Nanobody replacements against a Nostocales PIN domain-containing protein

The target is a PIN domain-containing protein from Nostocales: MPSALLDACVLFPMYLRDTLLSTAEAGLYVPYWSQNILDEAMSNLILKGKVSVEQAQNLQQTLKAAFPEAMVTVLAELEAVMTNNPKDRHVLAAAVMAKASIIVTHNLTDFDANALTPWEIKAF

The starting nanobody, numbered sequentially along its chain: QVQLVESGGGLVQAGGSLRLSCAASGSTLSRYLNGWYRQAPGKQRELVAAILHYGEIRYADSVKGRFTLSRDNAKNTVYLQMNSLKPEDTAVYYCNVFRANNYWGQGTQVTVSS

The predicted pose of the binder on its target:
């Protein structure tokens, strides 16, 4: 069963998030995220006016409760050695910590092949 | 846990300026959403300005061009420079940080007189 690290940008839109998580609940893949990824997704929802701060907190709690094994702790030392776009190094590091072979993201250019190949990770 | 301390509020005449400060402890602000909200008596708390970790800033339409949000990462402090103040800006101003949880300061009163 494939393991995938979900980037904040695919968790931000409700439609895409619901589709990805329904697929995971059906047992078709194993999802992972870090606290930083959840914070980034929720912060974007707040900034874009899609949810209140309280609604974002509730959504985050709901995601954690529904997928308690999805949370990955990211080592700062690992993040520091990533060579992709600096703003997304925490995402690549999370995928490495999770031993995920896939990153699901809209930001493919931020995950260049040279940065991913050493870890045997593909971005989609 | 994150603790937030606001300062810089007070009484000012219309057209005047104030600078609000929000000092954080227990967390590094530069990785998360930092913002200012305000609440006038009998009204809902509303967003004034917020800044993301990569510097994207959003202002409420009512304050654009008059208020400037900035962050000093070395001091772990977010500032709201408020210029050309109007009586309708009168409110309690709250600092907020969204990081795993939702953290609020105690608020600082801003009163703008005619």
């Amino acid at each position: 069963m494939p393991s995938a690290l979900l980037d904040a940008c695919v968790l931000f839109p409700m439609y895409l998030r619901d589709t990805l998580l329904s697929t995971a609940e059906a047992g078709l893949y194993v999802p992972y995220w870090s606290q930083n990824i959840l914070d980034e997704a929720m912060s974007n929802l707040i900034l874009k006016g899609k949810v209140s701060v309280e609604q974002a907190q509730n959504l985050q709690q709901t995601l954690k409760a529904a997928f308690p094994e999805a949370m990955v702790t990211v080592l700062a030392e690992l993040e520091a050695v990533m060579t992709n776009n600096p703003k997304d190094r925490h995402v690549l590091a999370a995928a490495v910590m999770a031993k995920a072979s896939i990153i699901v993201t809209h930001n493919l250019t931020d995950f260049d092949a040279n940065a991913l190949t050493p870890w045997e990770i593909k971005a989609f | 846990q994150v603790q937030l301390v606001e300062s810089g509020g007070g009484l000012v005449q219309a057209g005047g300026s104030l600078r609000l400060s929000c000092a954080a402890s227990g967390s590094t602000l530069s990785r998360y959403l930092n913002g200012w909200y305000r609440q006038a008596p009998g009204k809902q708390r509303e967003l004034v300005a917020a800044i993301l970790h990569y510097g994207e800033i959003r202002y409420a339409d009512s304050v654009k061009g008059r208020f400037t949000l900035s962050r000093d990462n070395a001091k772990n402090t977010v500032y709201l420079q408020m210029n050309s103040l109007k009586p309708e800006d009168t409110a309690v101003y709250y600092c907020n940080v969204f990081r795993a949880n939702n953290y609020w300061g105690q608020g600082t009163q801003v009163t703008v007189s005619s």

All structures and binding effects described here are computed, not measured.

The first candidate makes the replacements Y54I, E56Q and N96D. Binder Tyr54 hydrogen-bonds to the backbone of target Lys87, Glu56 rests on target Leu47, and Asn96 grazes target Val53. It ranks far lower, with no reliable pose. Isoleucine cannot make tyrosine's hydrogen bond, which may contribute.

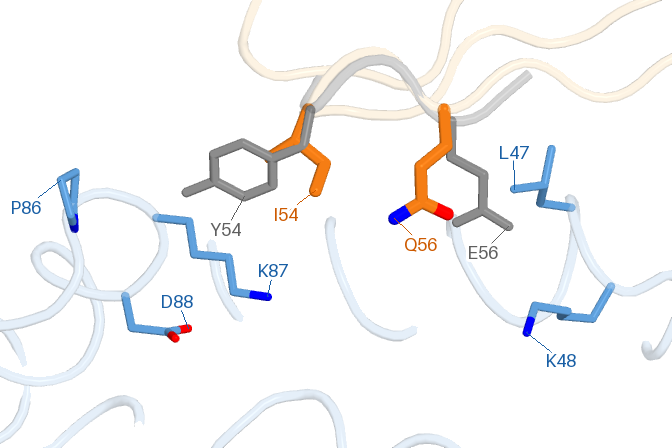
Y54I and E56Q overlaid on the earlier pose near target Leu47 and Lys87, with old side chains gray, new ones orange and target residues blue. Each close-up shows one of several predicted models, with close polar atoms joined by dashes; the text goes by what most predictions agree on, which may be fewer bonds.

L52N and H53Y alter CDR2, where Leu52 lies against target Ser43 and Leu47, and His53 against target Glu40. The pair is predicted to boost binding greatly and becomes the template, the design that later replacements build on. Asn52 keeps the Leu47 contact, while Tyr53 only brushes target Lys87. The benefit may be indirect, since binder Tyr54 now hydrogen-bonds to Glu40.

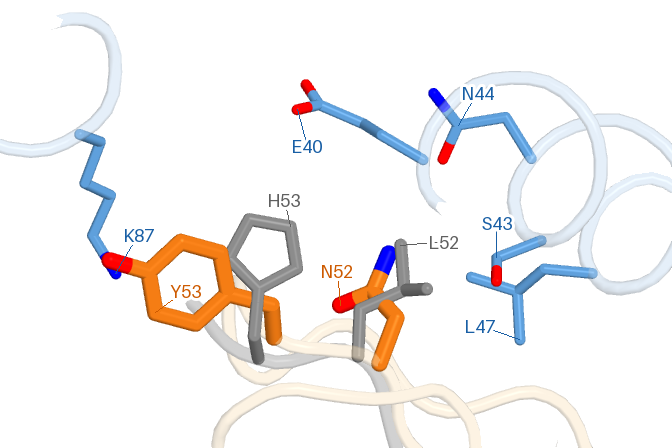
L52N and H53Y beside target Glu40, Ser43, Leu47 and Lys87.

Next come Y32M, Y53F and F98R. Tyr32 skims target Asn36 and Asp39, Tyr53 skims target Lys87, and CDR3's Phe98 sits on target Met42, Ile46, Ala56 and Gln57. This is a far poorer predicted binder, without a dependable pose. A charged arginine probably suits that largely nonpolar patch badly.

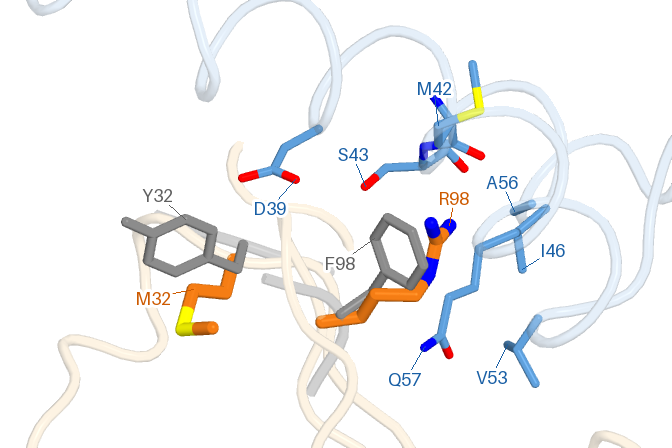
F98R and Y32M overlaid on the earlier pose near target Asp39, Met42 and Ile46.

R58K and N102S change two hydrogen-bonding residues: Arg58 reaches the backbone of target Ile46, and Asn102 reaches target Gln57 and the Val53 backbone. The candidate ranks worse. Lys58 merely leans on target Leu47, and Ser102 holds Gln57 through its own backbone, so the shorter side chains may give up useful bonds.

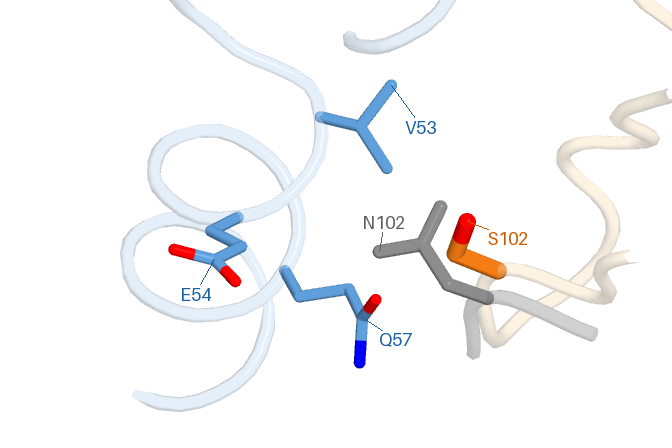
N102S beside target Val53 and Gln57.

Another candidate combines Y54R, R99S and A100R. Tyr54 contacts target Glu40 and Lys87, Arg99 grazes target Asp39, and Ala100 meets target Gln35 and bonds to Asp39 through its backbone. It is predicted to bind worse. Arg100 preserves alanine's contacts and Ser99 stays marginal, but Arg54 loses the Glu40 bond, a plausible cost.

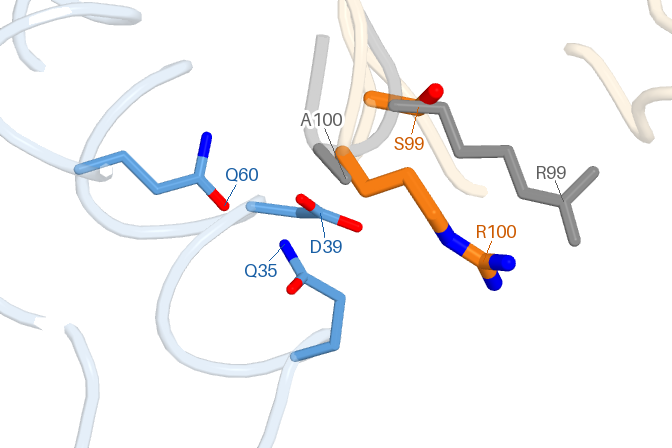
A100R and R99S near target Gln35, Asp39 and Gln60.

R58K and N102S return, now with L33F in CDR1, where Leu33 touches target Ser43 and Ile46. This combination ranks higher and is the new template. Phe33 extends to target Leu47, while binder Asn52 and Tyr53 gain hydrogen bonds to target Asn44 and Asn36, respectively. Since the other two replacements lost ground alone, the credit goes to Phe33, whose ring presumably covers the helical surface more fully.

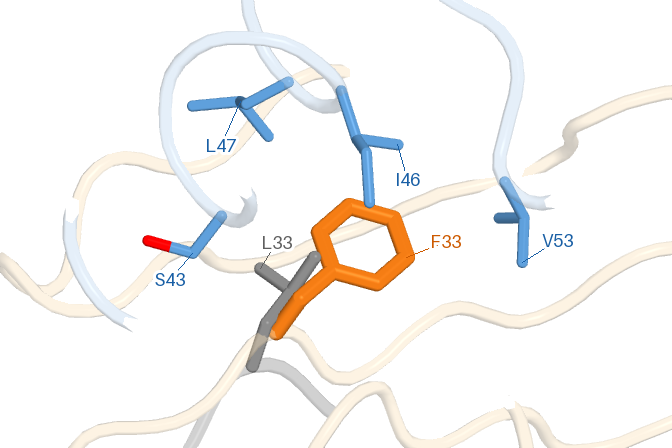
L33F against target Ser43, Ile46 and Leu47.

F33L and N52L restore two starting residues. Both Phe33 and Asn52 touch target Ser43 and Leu47, and Asn52 also bonds to target Asn44. The reversal is predicted to diminish binding sharply. Leu33 reaches the same residues as the ring, but Leu52 cannot bond to Asn44, and binder Tyr53 and Tyr54 lose hydrogen bonds too. The polar network around CDR2 seems to loosen.

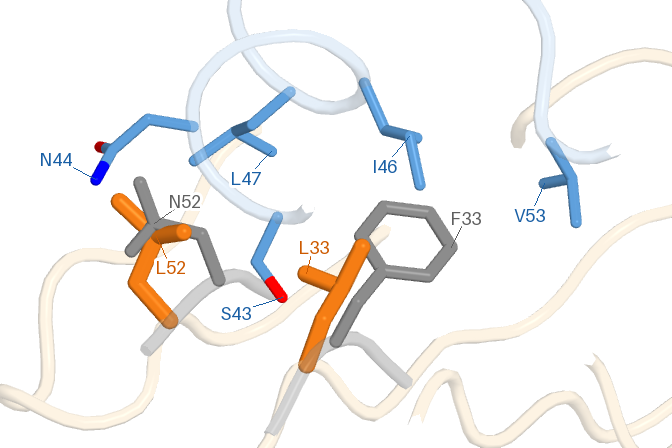
F33L and N52L near target Ser43, Asn44 and Leu47.

In I51F and Y53K, the outgoing Ile51 hardly reaches target Leu47, whereas Tyr53 bonds to target Asn36 and His90 and lies against Glu40. The result ranks far worse, and its placement is uncertain. Lysine may be a poor substitute for the ring despite the nearby acid, or Phe51 may crowd the loop.

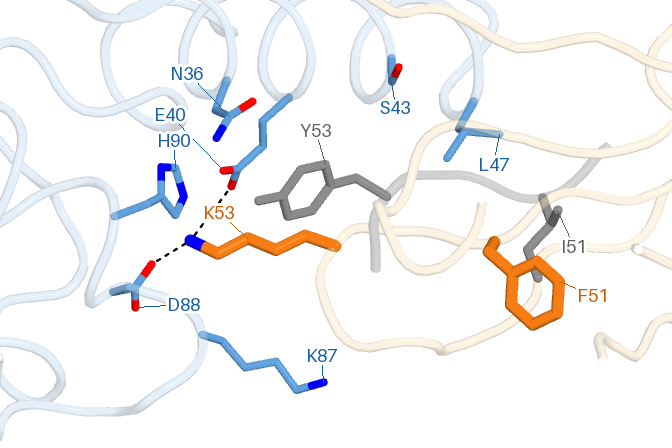
Y53K and I51F near target Asn36, Glu40 and His90.

Y53P, Y54R and S102N replace both CDR2 tyrosines, which sit on target Glu40, and a serine that grazes target Val53 and Gln57. The candidate ranks lower. Arg54 forms salt bridges with target Glu40 and Asp88, and Asn102 regains its hydrogen bonds, but Pro53 barely reaches the target. Those gains apparently cannot make up for the missing rings.

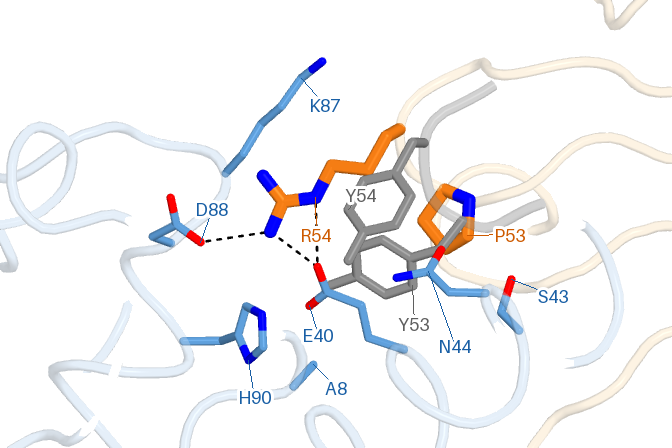
Y54R and Y53P near target Glu40, Ser43 and Asp88.

The following candidate carries I51L, F98W and N101E. Ile51 is at the fringe, Phe98 covers the target patch around Met42 and Ile46, and Asn101 bonds to target Gln57. It is a better predicted binder and takes over as the template. Trp98 keeps the patch, adds target Val53 and hydrogen-bonds to target Asp39, while Leu51 and Glu101 make no lasting contact. Tryptophan's broad ring and NH donor are the likeliest explanation, though the replacement is not tested alone.

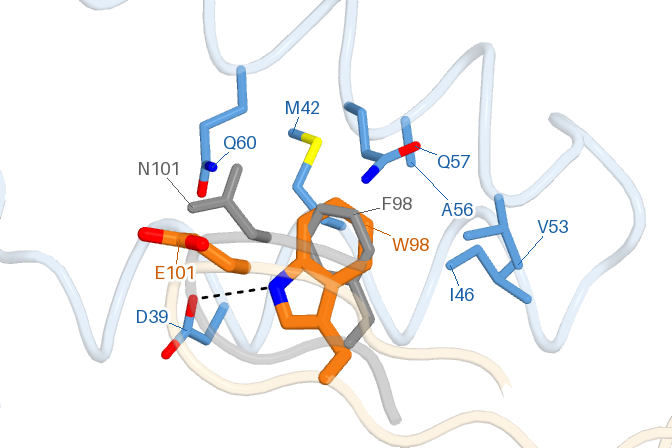
F98W and N101E near target Asp39, Met42, Ile46 and Gln57.

G55A and R99Y concern peripheral positions: Gly55 has no stable target contact, and Arg99 brushes target Asn36 and Asp39. The pair is predicted to diminish binding. Neither new residue engages much, and binder Trp98 slips off target Val53. The contacts offer no clear cause, although losing glycine could strain the CDR2 turn.

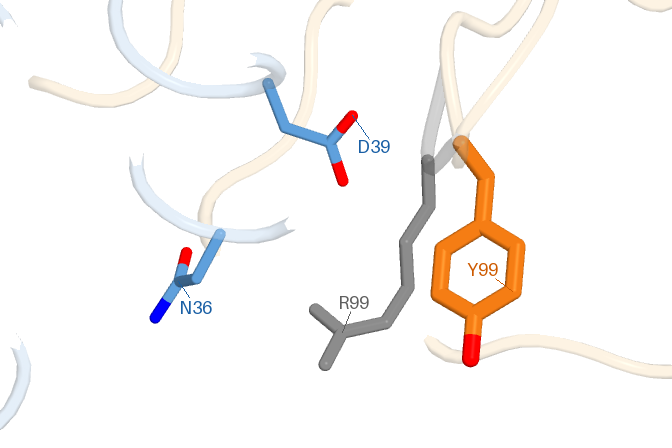
R99Y beside target Asn36 and Asp39.

With Y54G and A100R, the residues replaced are Tyr54, bonded to target Glu40 and the Lys87 backbone, and Ala100, whose backbone bonds to target Asp39 and Gln60. The design ranks much lower. Arg100 retains those backbone bonds, while Gly54 loses hold of the target, which points to the missing tyrosine.

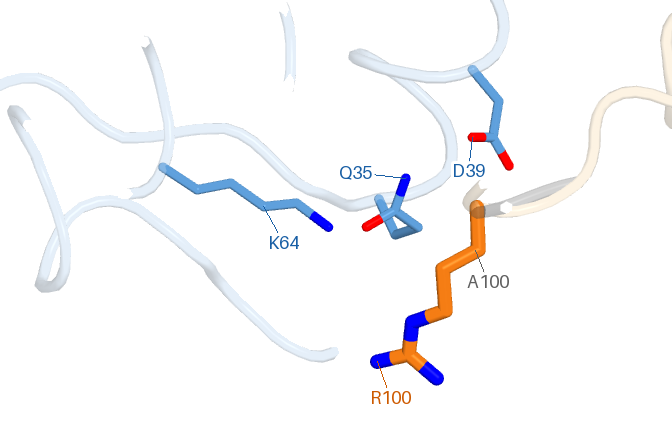
A100R near target Gln35 and Asp39.

Y53H, Y54H and W98L shrink three aromatics: Tyr53 on target Asp39 and Glu40, Tyr54 between target Glu40 and Lys87, and Trp98 on the nonpolar patch. This candidate is predicted to bind far worse and finds no convincing pose. The smaller side chains probably leave too much surface uncovered.

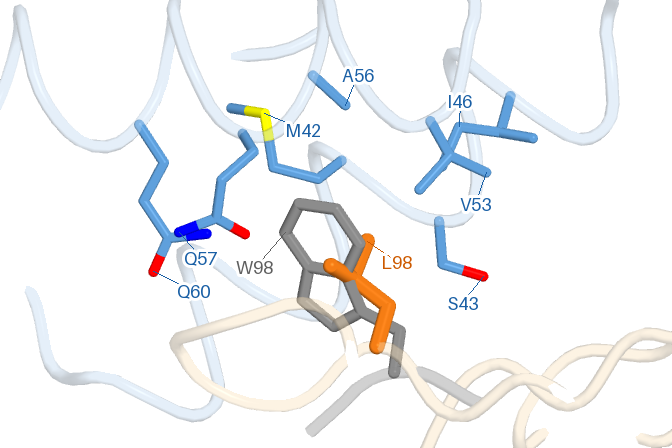
W98L near target Met42, Ile46 and Ala56.

F33E and Y54F swap out the ring on target Ser43 and Leu47 and the tyrosine bonded to target Glu40 and Lys87. They rank far worse, with no trustworthy placement. Putting a charge against leucine and removing a bonding hydroxyl could each be responsible.

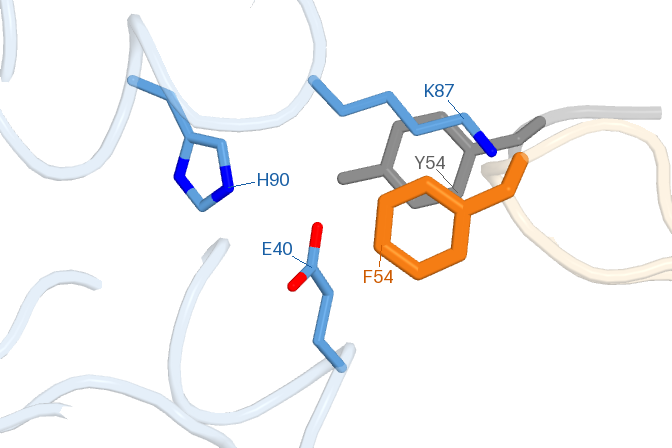
Y54F overlaid on the earlier pose near target Glu40 and Lys87.

Y53H is then paired with S102R. Tyr53 rests on target Asp39 and Glu40, and Ser102 on target Gln57. The outcome is a much poorer predicted binder whose pose is unresolved. The starting design docks with His53, so arginine's bulk may share the blame.

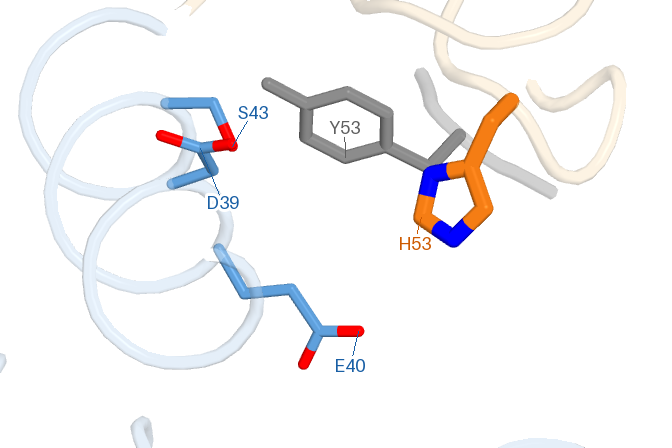
Y53H overlaid on the earlier pose near target Asp39, Glu40 and Ser43.

A further candidate has Y53S, K58R and A100K. Tyr53 covers the same target acids, Lys58 lies on target Leu47, and Ala100 meets target Gln35. It ranks far lower. Arg58 adds a bond to the Leu47 backbone and Lys100 keeps alanine's contacts, but Ser53 scarcely touches the target, again suggesting that the ring matters.

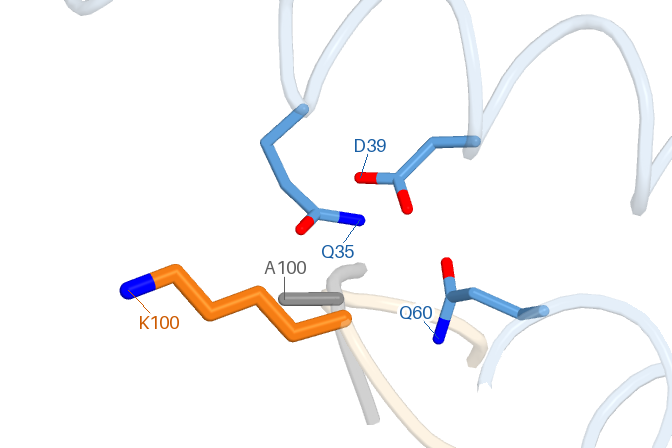
A100K near target Gln35, Asp39 and Gln60.

N96Q and W98A act on CDR3, where Asn96 touches target Val53 and Trp98 spans from target Asp39 to Gln57. The replacements are predicted to diminish binding severely, and no firm pose emerges. Alanine most likely leaves the nonpolar patch bare.

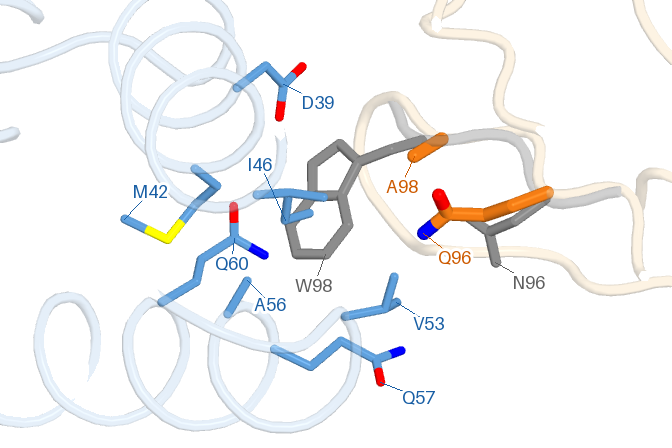
W98A and N96Q overlaid on the earlier pose near target Met42, Ile46 and Val53.

E56V, K58D and N96L replace Glu56, salt-bridged to target Lys87, Lys58 on target Leu47, and Asn96 on target Val53. This design ranks far worse. Asp58 and Leu96 keep their partners, but Val56 has none. The lost salt bridge is a reasonable suspect, along with the charge reversal at binder position 58.

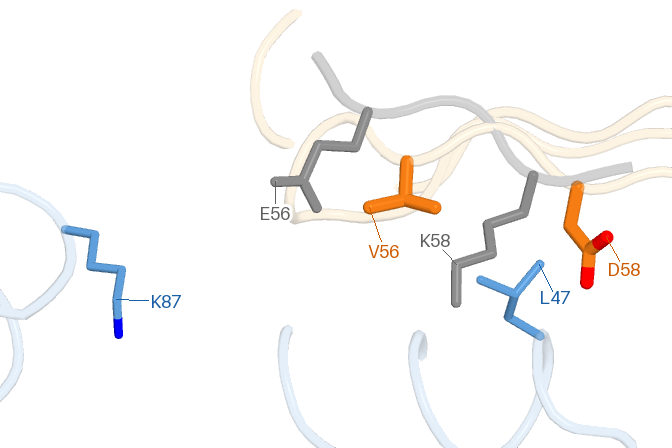
K58D and E56V near target Leu47 and Lys87.

The best design overall carries L33F, I51L, L52N, H53Y, R58K, F98W, N101E and N102S. It ranks far higher than the start and has a confidently modelled interface: QVQLVESGGGLVQAGGSLRLSCAASGSTLSRYFNGWYRQAPGKQRELVAALNYYGEIKYADSVKGRFTLSRDNAKNTVYLQMNSLKPEDTAVYYCNVWRAESYWGQGTQVTVSS

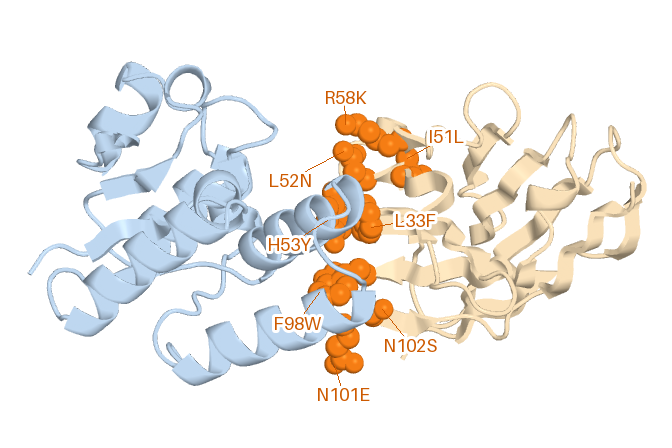
The final complex, with the target pale blue, the binder pale orange and side chains that differ from the start as orange spheres.

Against this target, the predictions favor aromatic side chains at four binder positions. Trp98 covers target Met42, Ile46, Val53 and Ala56 while bonding to Asp39, and Phe33 lies on target Ser43 and Leu47. Tyr53 rests on target Asp39 and Glu40, and Tyr54 links target Glu40 to the Lys87 backbone. Supporting them, the favored binder has a small polar Asn52, an acidic Glu56 facing target Lys87, and backbone hydrogen bonds from Ala100, where longer basic side chains add no contacts.

The predictions argue against small or charged residues at those aromatic positions, even basic ones near the target's acids, and against giving up either tyrosine. Because the replacements are tested in groups, these preferences are firmest where several candidates agree, at binder positions 53, 54 and 98.